# Fitting a nanobody to a RimI-like acetylase

The chemical problem at this site is its mixed surface: oily and aromatic side chains lie among polar groups, across helices, strand and loops. A binder gains by covering nonpolar patches, but pays for any polar group it buries without a partner.

The target is a ribosomal protein S18 acetylase RimI-like enzyme from Tolumonas, possibly just one domain of it.

Target sequence: MLSLMIIRAIKETDWPAILRIQNEVYPDIVPESEAVLRSKTKLGPTTCLTICDRQNNVAGYCLAHPWTQDPASLHSIYEMPSAPQLLYIHDMAIAPSYAGKRLGNRTLQYLQSWAKKHGYTTLSLVSLGQAVSYWQQHGFLHTGLQVDTDQYGEGASYMLKQI

Starting nanobody (VHH): QVQLQESGGGLVQAGGSLRLSCAASAAIFSSYAMGWYRQAPGKERAAAAAASTGGRTWAADSVKGRFTISRDNAKNTVYLQMNSLKPEDTAVYYCAAFIWEFGGVYYWGQGTQVTVSS

Modelled complex:
């Protein structure tokens, strides 16, 4: 099963599926627009990823890019920072129909390998409250930095992992 | 000791109905999305229906309109109402607790057999 799934850079034809998966996965936050999500590919052309089967059915996506020590805001478009220090995971989502196949874990392993290869020793993200335990199991730690709970919801946390 | 406990499986004629139940501890029920997966003979386990902690539901196309998932927060129980059953719905049905966003199943039930005769 897992050997049949492919992780690759996002293609133009993936965007309808990416938007559909965003809507399926994040019921408690306002969905980001296509323009905002696409803007992440300019910041991270090799870390914005589609997870798909061999028939190109999209199972999930990831939007990650080099960034600074502060979390990014939702619904915002940014320019590349002049001195990125870490790999920021903006979004990672697996379609419910593909749950139970460890695709989130495999995608995180891909990003960790990419980060090491490109000289980054830190991954960062803002975790939604219900997902904190997932990230803790993968070695992420709370930073204590305040997070905008109006955008991310109660219990959201800015987290870091040293790799 | 807290685990997922399934009930409600059995033998039913095509066109019939069954209701599956899955009881969980309060800690699991409040912390995880709950769902039903099924494994037909010779096939891989696949998601059939799921409900987020916030009440959003999802159902696979093959069962949409026939299966309805619901949560009873007072009983820490998730239900799968299965109507208009077909022989191809024959499978072992598993309750699961998982992180909705990443599909990582943390807890599986032991499974309950549903057999739909023609």
């Amino acid at each position: 099963m897992l050997s049949l799934m492919i992780i690759r850079a996002i293609k133009e034809t993936d965007w309808p599926a990416i938007l559909r998966i965003q809507n399926e996965v994040y019921p408690d936050i306002v969905p980001e627009s296509e323009a905002v999500l696409r803007s992440k590919t300019k910041l991270g052309p090799t870390t914005c990823l589609t997870i798909c089967d061999r028939q190109n059915n999209v199972a999930g996506y990831c939007l990650a890019h080099p960034w600074t020590q502060d979390p990014a805001s939702l619904h915002s478009i940014y320019e590349m920072p002049s001195a990125p220090q870490l790999l920021y995971i903006h979004d990672m989502a697996i379609a419910p129909s593909y749950a139970g196949k460890r695709l989130g874990n495999r995608t995180l392993q891909y990003l960790q390998s990419w980060a090491k290869k490109h000289g980054y020793t830190t991954l960062s993200l803002v975790s939604l409250g219900q997902a904190v335990s997932y990230w803790q199991q993968h070695g992420f730690l709370h930073t204590g930095l305040q997070v905008d709970t109006d955008q991310y919801g109660e219990g959201a946390s800015y987290m870091l992992k040293q790799i | 000791q807290v685990q997922l406990q399934e009930s409600g499986g059995g033998l039913v004629q095509a066109g019939g109905s069954l209701r599956l139940s899955c009881a969980a501890s309060a800690a699991i029920f409040s912390s995880y999305a709950m769902g039903w997966y099924r494994q037909a003979p010779g096939k891989e386990r696949a998601a059939a229906a799921a409900a987020s902690t916030g009440g959003r539901t999802w159902a696979a196309d093959s069962v949409k309109g026939r299966f309805t998932i619901s949560r009873d927060n007072a009983k820490n129980t998730v239900y799968l109402q299965m109507n208009s059953l077909k022989p191809e719905d024959t499978a072992v049905y598993y309750c699961a607790a998982f992180i909705w966003e990443f599909g990582g199943v943390y807890y599986w039930g032991q499974g309950t057999q549903v057999t739909v005769s023609s």

All structures and outcomes here come from computational prediction, and none is measured. Numbering runs sequentially along each chain rather than following an antibody scheme. Every design makes substitutions in the incumbent, the best binder so far, and is compared with it. The first incumbent is the starting nanobody, which the model cannot place reliably on the target.

## Design 1

What do R to L at position 56 (CDR2) and I to L at position 99 (CDR3) do to binding?

Result: Predicted binding becomes weaker, and neither is kept. The pair removes a positive charge and reshapes an aliphatic side chain, but placement stays uncertain, so contacts cannot explain the loss.

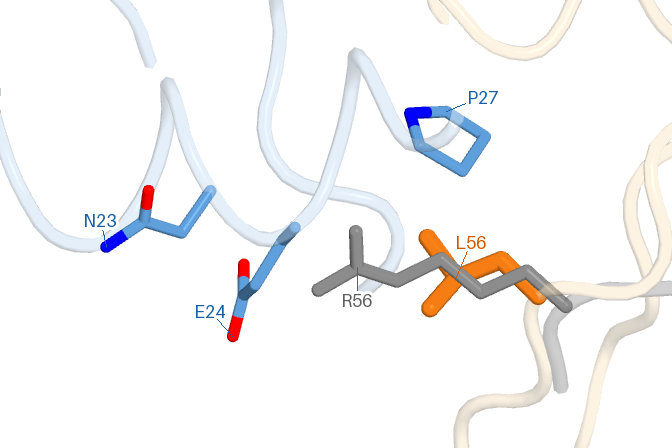
R to L at position 56 near target N23, E24 and P27, with the old side chain gray, the new one orange and target residues blue. These views use one predicted model apiece and draw its polar contacts as dashes; the discussion ignores those that don't recur across predictions.

## Design 2

Would you expect G to L at position 103 (CDR3) to destabilise the complex?

Result: Yes, the modelled complex is likely destabilised. Leucine adds bulk and restricts a flexible backbone, although without a dependable pose either explanation is a guess.

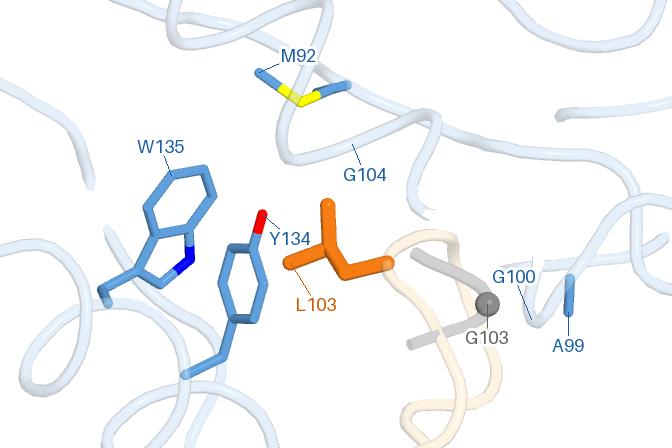
G to L at position 103, with target M92, G100, Y134 and W135.

## Design 3

Should S to G at position 52 (CDR2) and F to N at position 102 (CDR3) go into affinity maturation?

Result: No; together they are predicted to undermine binding. A hydroxyl is lost and an aromatic ring becomes a polar amide, but no trustworthy interface shows which matters.

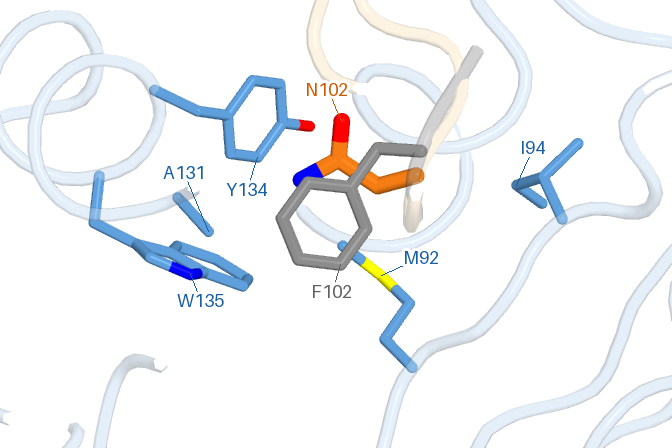
F to N at position 102, with target M92, I94, Y134 and W135.

## Design 4

Is W to G at position 100 (CDR3) beneficial, detrimental or neutral?

Result: Detrimental, by prediction. Removing the indole sacrifices a broad surface and loosens the loop, though neither version docks convincingly.

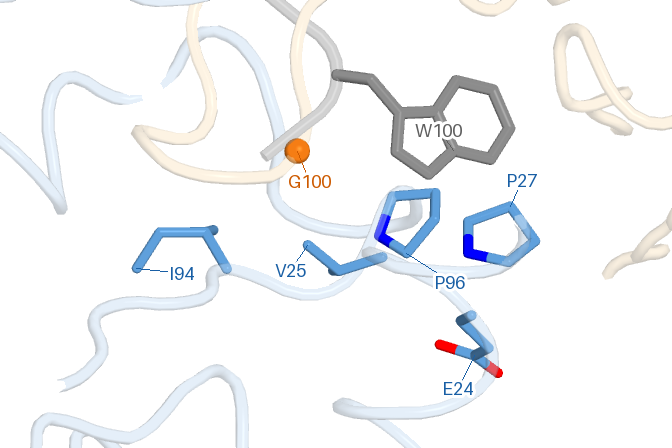
W to G at position 100, with target E24, V25 and P96.

## Design 5

How does binding respond to R to L at position 56 with G to R at position 103?

Result: Computed binding weakens. A positive charge effectively moves from CDR2 to CDR3, and the binder's position remains unresolved.

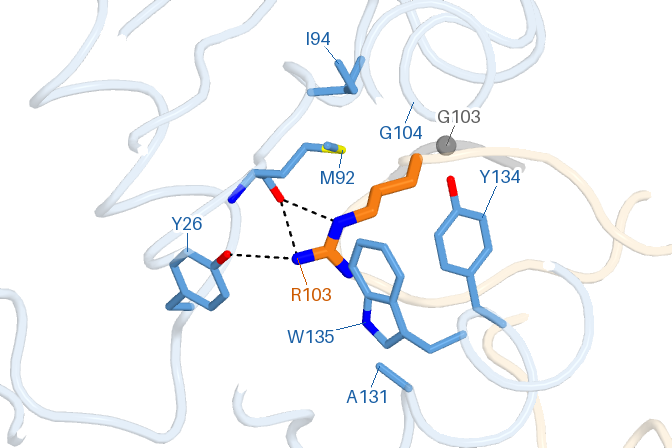
G to R at position 103, with target Y26, M92, Y134 and W135.

## Design 6

Would G to F at position 103 and Y to R at position 106, both in CDR3, destabilise the complex?

Result: Yes, lower stability is predicted. The loop gains one ring and trades another for a charge, with no reliable contacts to separate the effects.

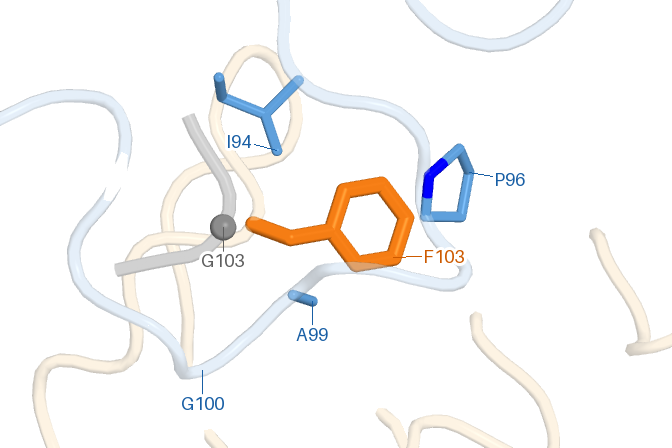
G to F at position 103, with target I94, P96, A99 and G100.

## Design 7

Does G to K at position 103 belong in affinity maturation?

Result: No; it seems to undermine modelled binding. Lysine is flexible but costly to bury, and its surroundings here are uncertain.

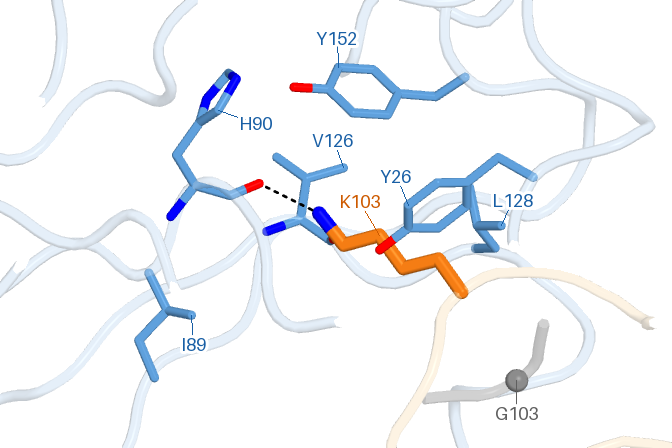
G to K at position 103, with the old binder laid onto the new pose near target Y26, H90, L128 and Y152.

## Design 8

Which label fits Y to G at position 32 (CDR1) with F to M at position 102: beneficial, detrimental or neutral?

Result: Detrimental in the model. Two aromatic rings disappear at once, and the unsettled pose leaves the cause open.

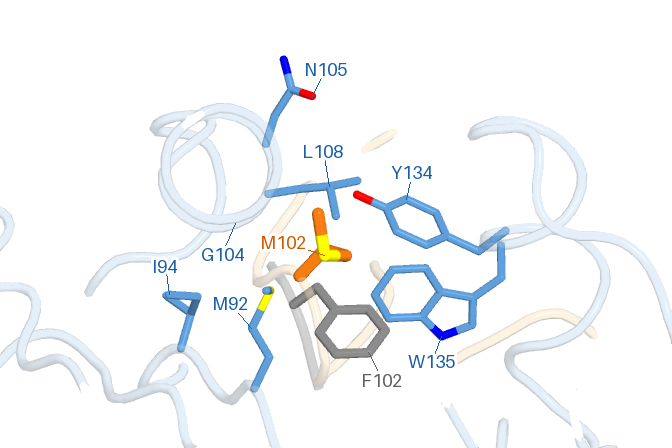
F to M at position 102, with target M92, L108, Y134 and W135.

## Design 9

What consequence does G to V at position 103 have for binding?

Result: Predicted binding becomes weaker, again without a credible pose. Every replacement so far at this position has fared worse, suggesting that the loop prefers glycine's small size or flexibility. The starting nanobody remains the incumbent.

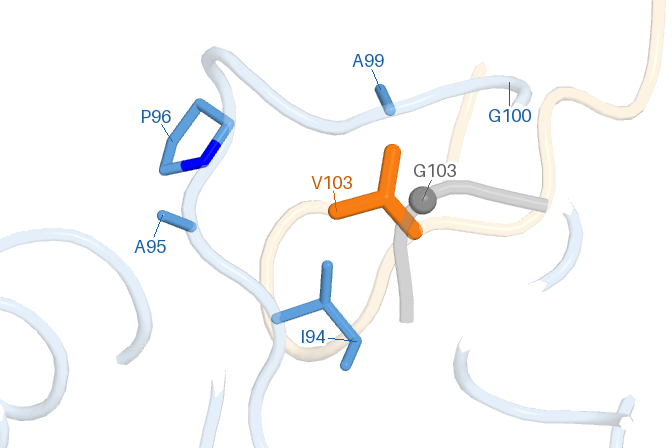
G to V at position 103, with target I94, P96, A99 and G100.

## Design 10

Would you expect I to W at position 99 to destabilise the complex?

Result: No, the modelled complex is likely stabilised, and this design becomes the incumbent. Where isoleucine had no assignable contacts, binder W99 lies against target S133 and Y134 and hydrogen-bonds to S133. The broad indole plausibly anchors CDR3 on this helix, giving the binder a well-defined pose.

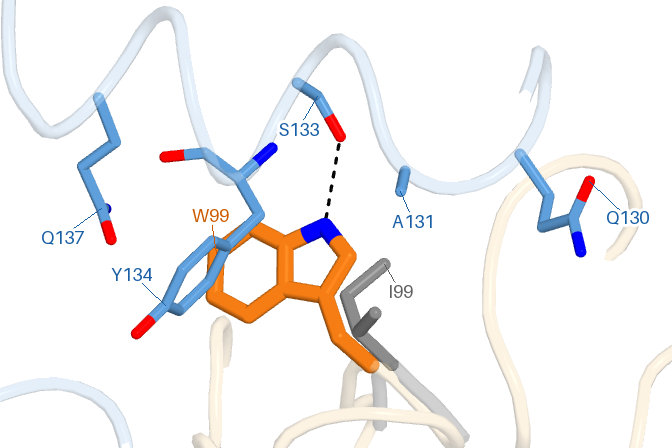
I to W at position 99, with target S133, Y134 and Q137.

## Design 11

Should R to H at position 56 and E to P at position 101 (CDR3) go into affinity maturation?

Result: No; predicted binding falls sharply and the pose becomes unreliable. In the incumbent, binder R56 hydrogen-bonds to the backbone of target N23 and rests against E24 and P27. Binder E101 contacts target V25 and Y26, hydrogen-bonds to Q130 and pairs backbones with I94. Histidine has less reach, and proline lacks a backbone NH, so either could be responsible.

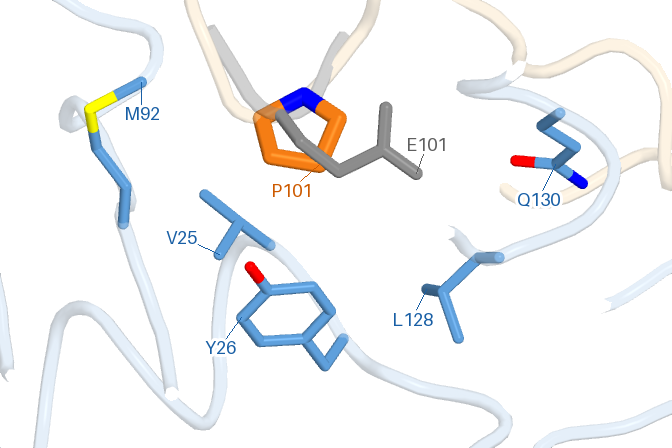
E to P at position 101, with target V25, Y26 and Q130.

## Design 12

Are W to G at position 100 and E to Q at position 101 jointly beneficial, detrimental or neutral?

Result: Detrimental, as computed, and the binder loses its defined placement. Binder W100 had covered target V25 and P96 and hydrogen-bonded to the E24 backbone, which a missing side chain cannot do. Glutamine preserves glutamate's size without its charge. This design alone cannot apportion the loss.

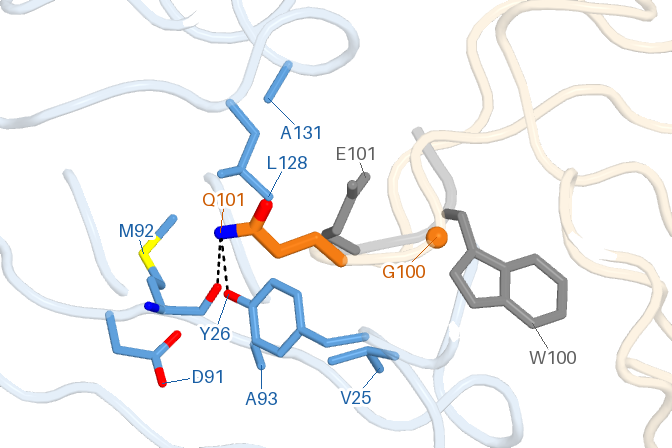
E to Q at position 101, made with W to G at position 100, near target V25, Y26 and M92.

## Design 13

What does R to F at position 56 do to binding?

Result: Predicted binding becomes much weaker, with no dependable pose left. Phenylalanine cannot reproduce arginine's hydrogen bond to the target N23 backbone or its positive charge beside E24. This incumbent may rely on those features.

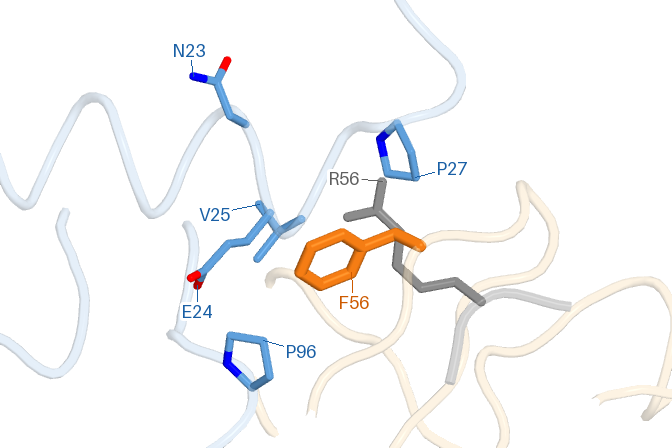
R to F at position 56, with target N23, E24 and P27.

## Design 14

Would E to Q at position 101 destabilise the complex?

Result: No, greater stability is predicted, making this the incumbent. Binder Q101 keeps the contacts with target V25 and Y26 and the backbone pairing with I94. It exchanges the Q130 hydrogen bond for bonds to Y26 and the M92 backbone, while binder T53 picks up target Q130.

The neutral amide can donate hydrogen bonds, unlike a carboxylate, and is probably cheaper to bury. The comparison also points to losing W100 as the problem in design 12.

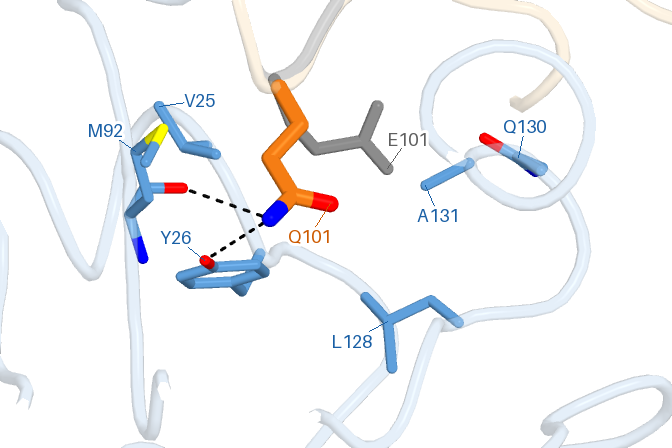
E to Q at position 101, with target V25, Y26, M92 and Q130.

## Design 15

Should R to F at position 56 and G to S at position 104 (CDR3) go into affinity maturation?

Result: Yes; the pair is predicted to boost binding and enters the incumbent. Binder F56 leans on target E24, replacing arginine's N23 backbone bond and P27 contact. Binder S104 meets target Y134, whereas glycine had no consistent partner.

The same phenylalanine was harmful in design 13, so context matters. Binder Q101, S104 or both may make arginine dispensable, but neither new substitution can be credited alone.

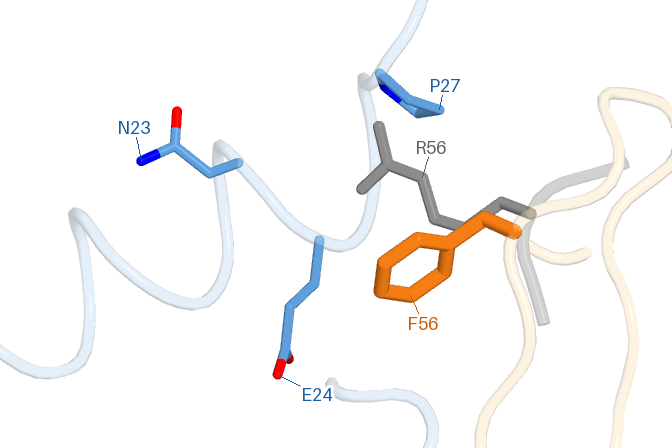
R to F at position 56, with target N23, E24 and P27.

## Design 16

Is S to T at position 52 with Y to D at position 106 beneficial, detrimental or neutral?

Result: Beneficial, by prediction, and both are kept. Binder position 52 has no persistent target contact before or after, and position 106 only grazes target Q137 either way. Elsewhere, binder E44 leaves target L2, and the hydrogen bonds from binder T53 to target Q130 and binder W99 to target S133 disappear. The contacts do not explain the gain.

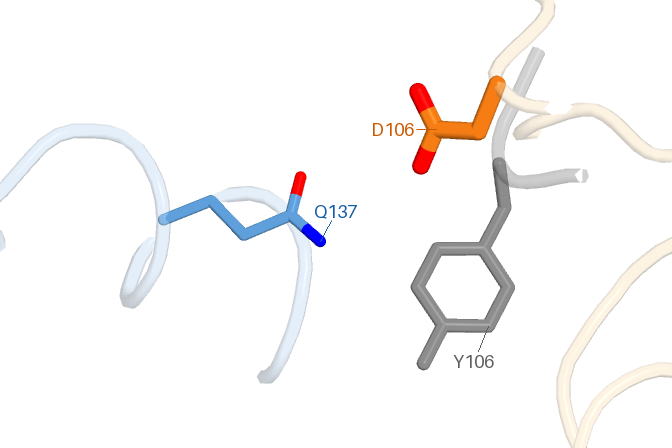
Y to D at position 106, with target Q137.

## The overall best

Design 16 is the best, with a confidently modelled interface and far better predicted binding than the start. It carries the substituted residues T52, F56, W99, Q101, S104 and D106.

Final sequence: QVQLQESGGGLVQAGGSLRLSCAASAAIFSSYAMGWYRQAPGKERAAAAAATTGGFTWAADSVKGRFTISRDNAKNTVYLQMNSLKPEDTAVYYCAAFWWQFGSVDYWGQGTQVTVSS

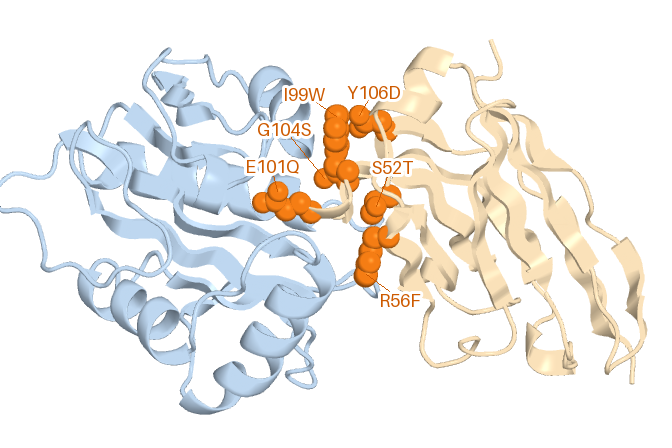
The final complex, with the target pale blue, the binder pale orange and substituted side chains as orange spheres.

## What this target wants

The predictions favor an aromatic-rich CDR3 supported by hydrogen bonds. Tryptophan suits binder position 99, against target S133 and Y134, and position 100, over target V25 and P96. Position 101 prefers a neutral amide that can bond to target Y26 and the M92 backbone. Binder F102 nestles among target M92, A131, Y134 and W135. Backbone bonds join binder Q101, F102 and G103 to target I94, G104 and G100 respectively, and binder S104 now hydrogen-bonds to target N105.

Around this core, binder F56 finally rests on target P27, while binder W58 covers target P96 and S97 and hydrogen-bonds to E24. In the framework, Y37 contacts target A99 and G100, and E44 forms a salt bridge with target K101. The roles of W58, Y37 and E44 rest on the model's contacts alone, since they are never varied.

The predictions argue against removing W100 and, more tentatively, against proline at 101, losing the ring at 102 or adding a side chain at 103. They favor keeping R56 unless CDR3 also carries Q101 and S104, the only setting here in which its replacement accompanies a gain.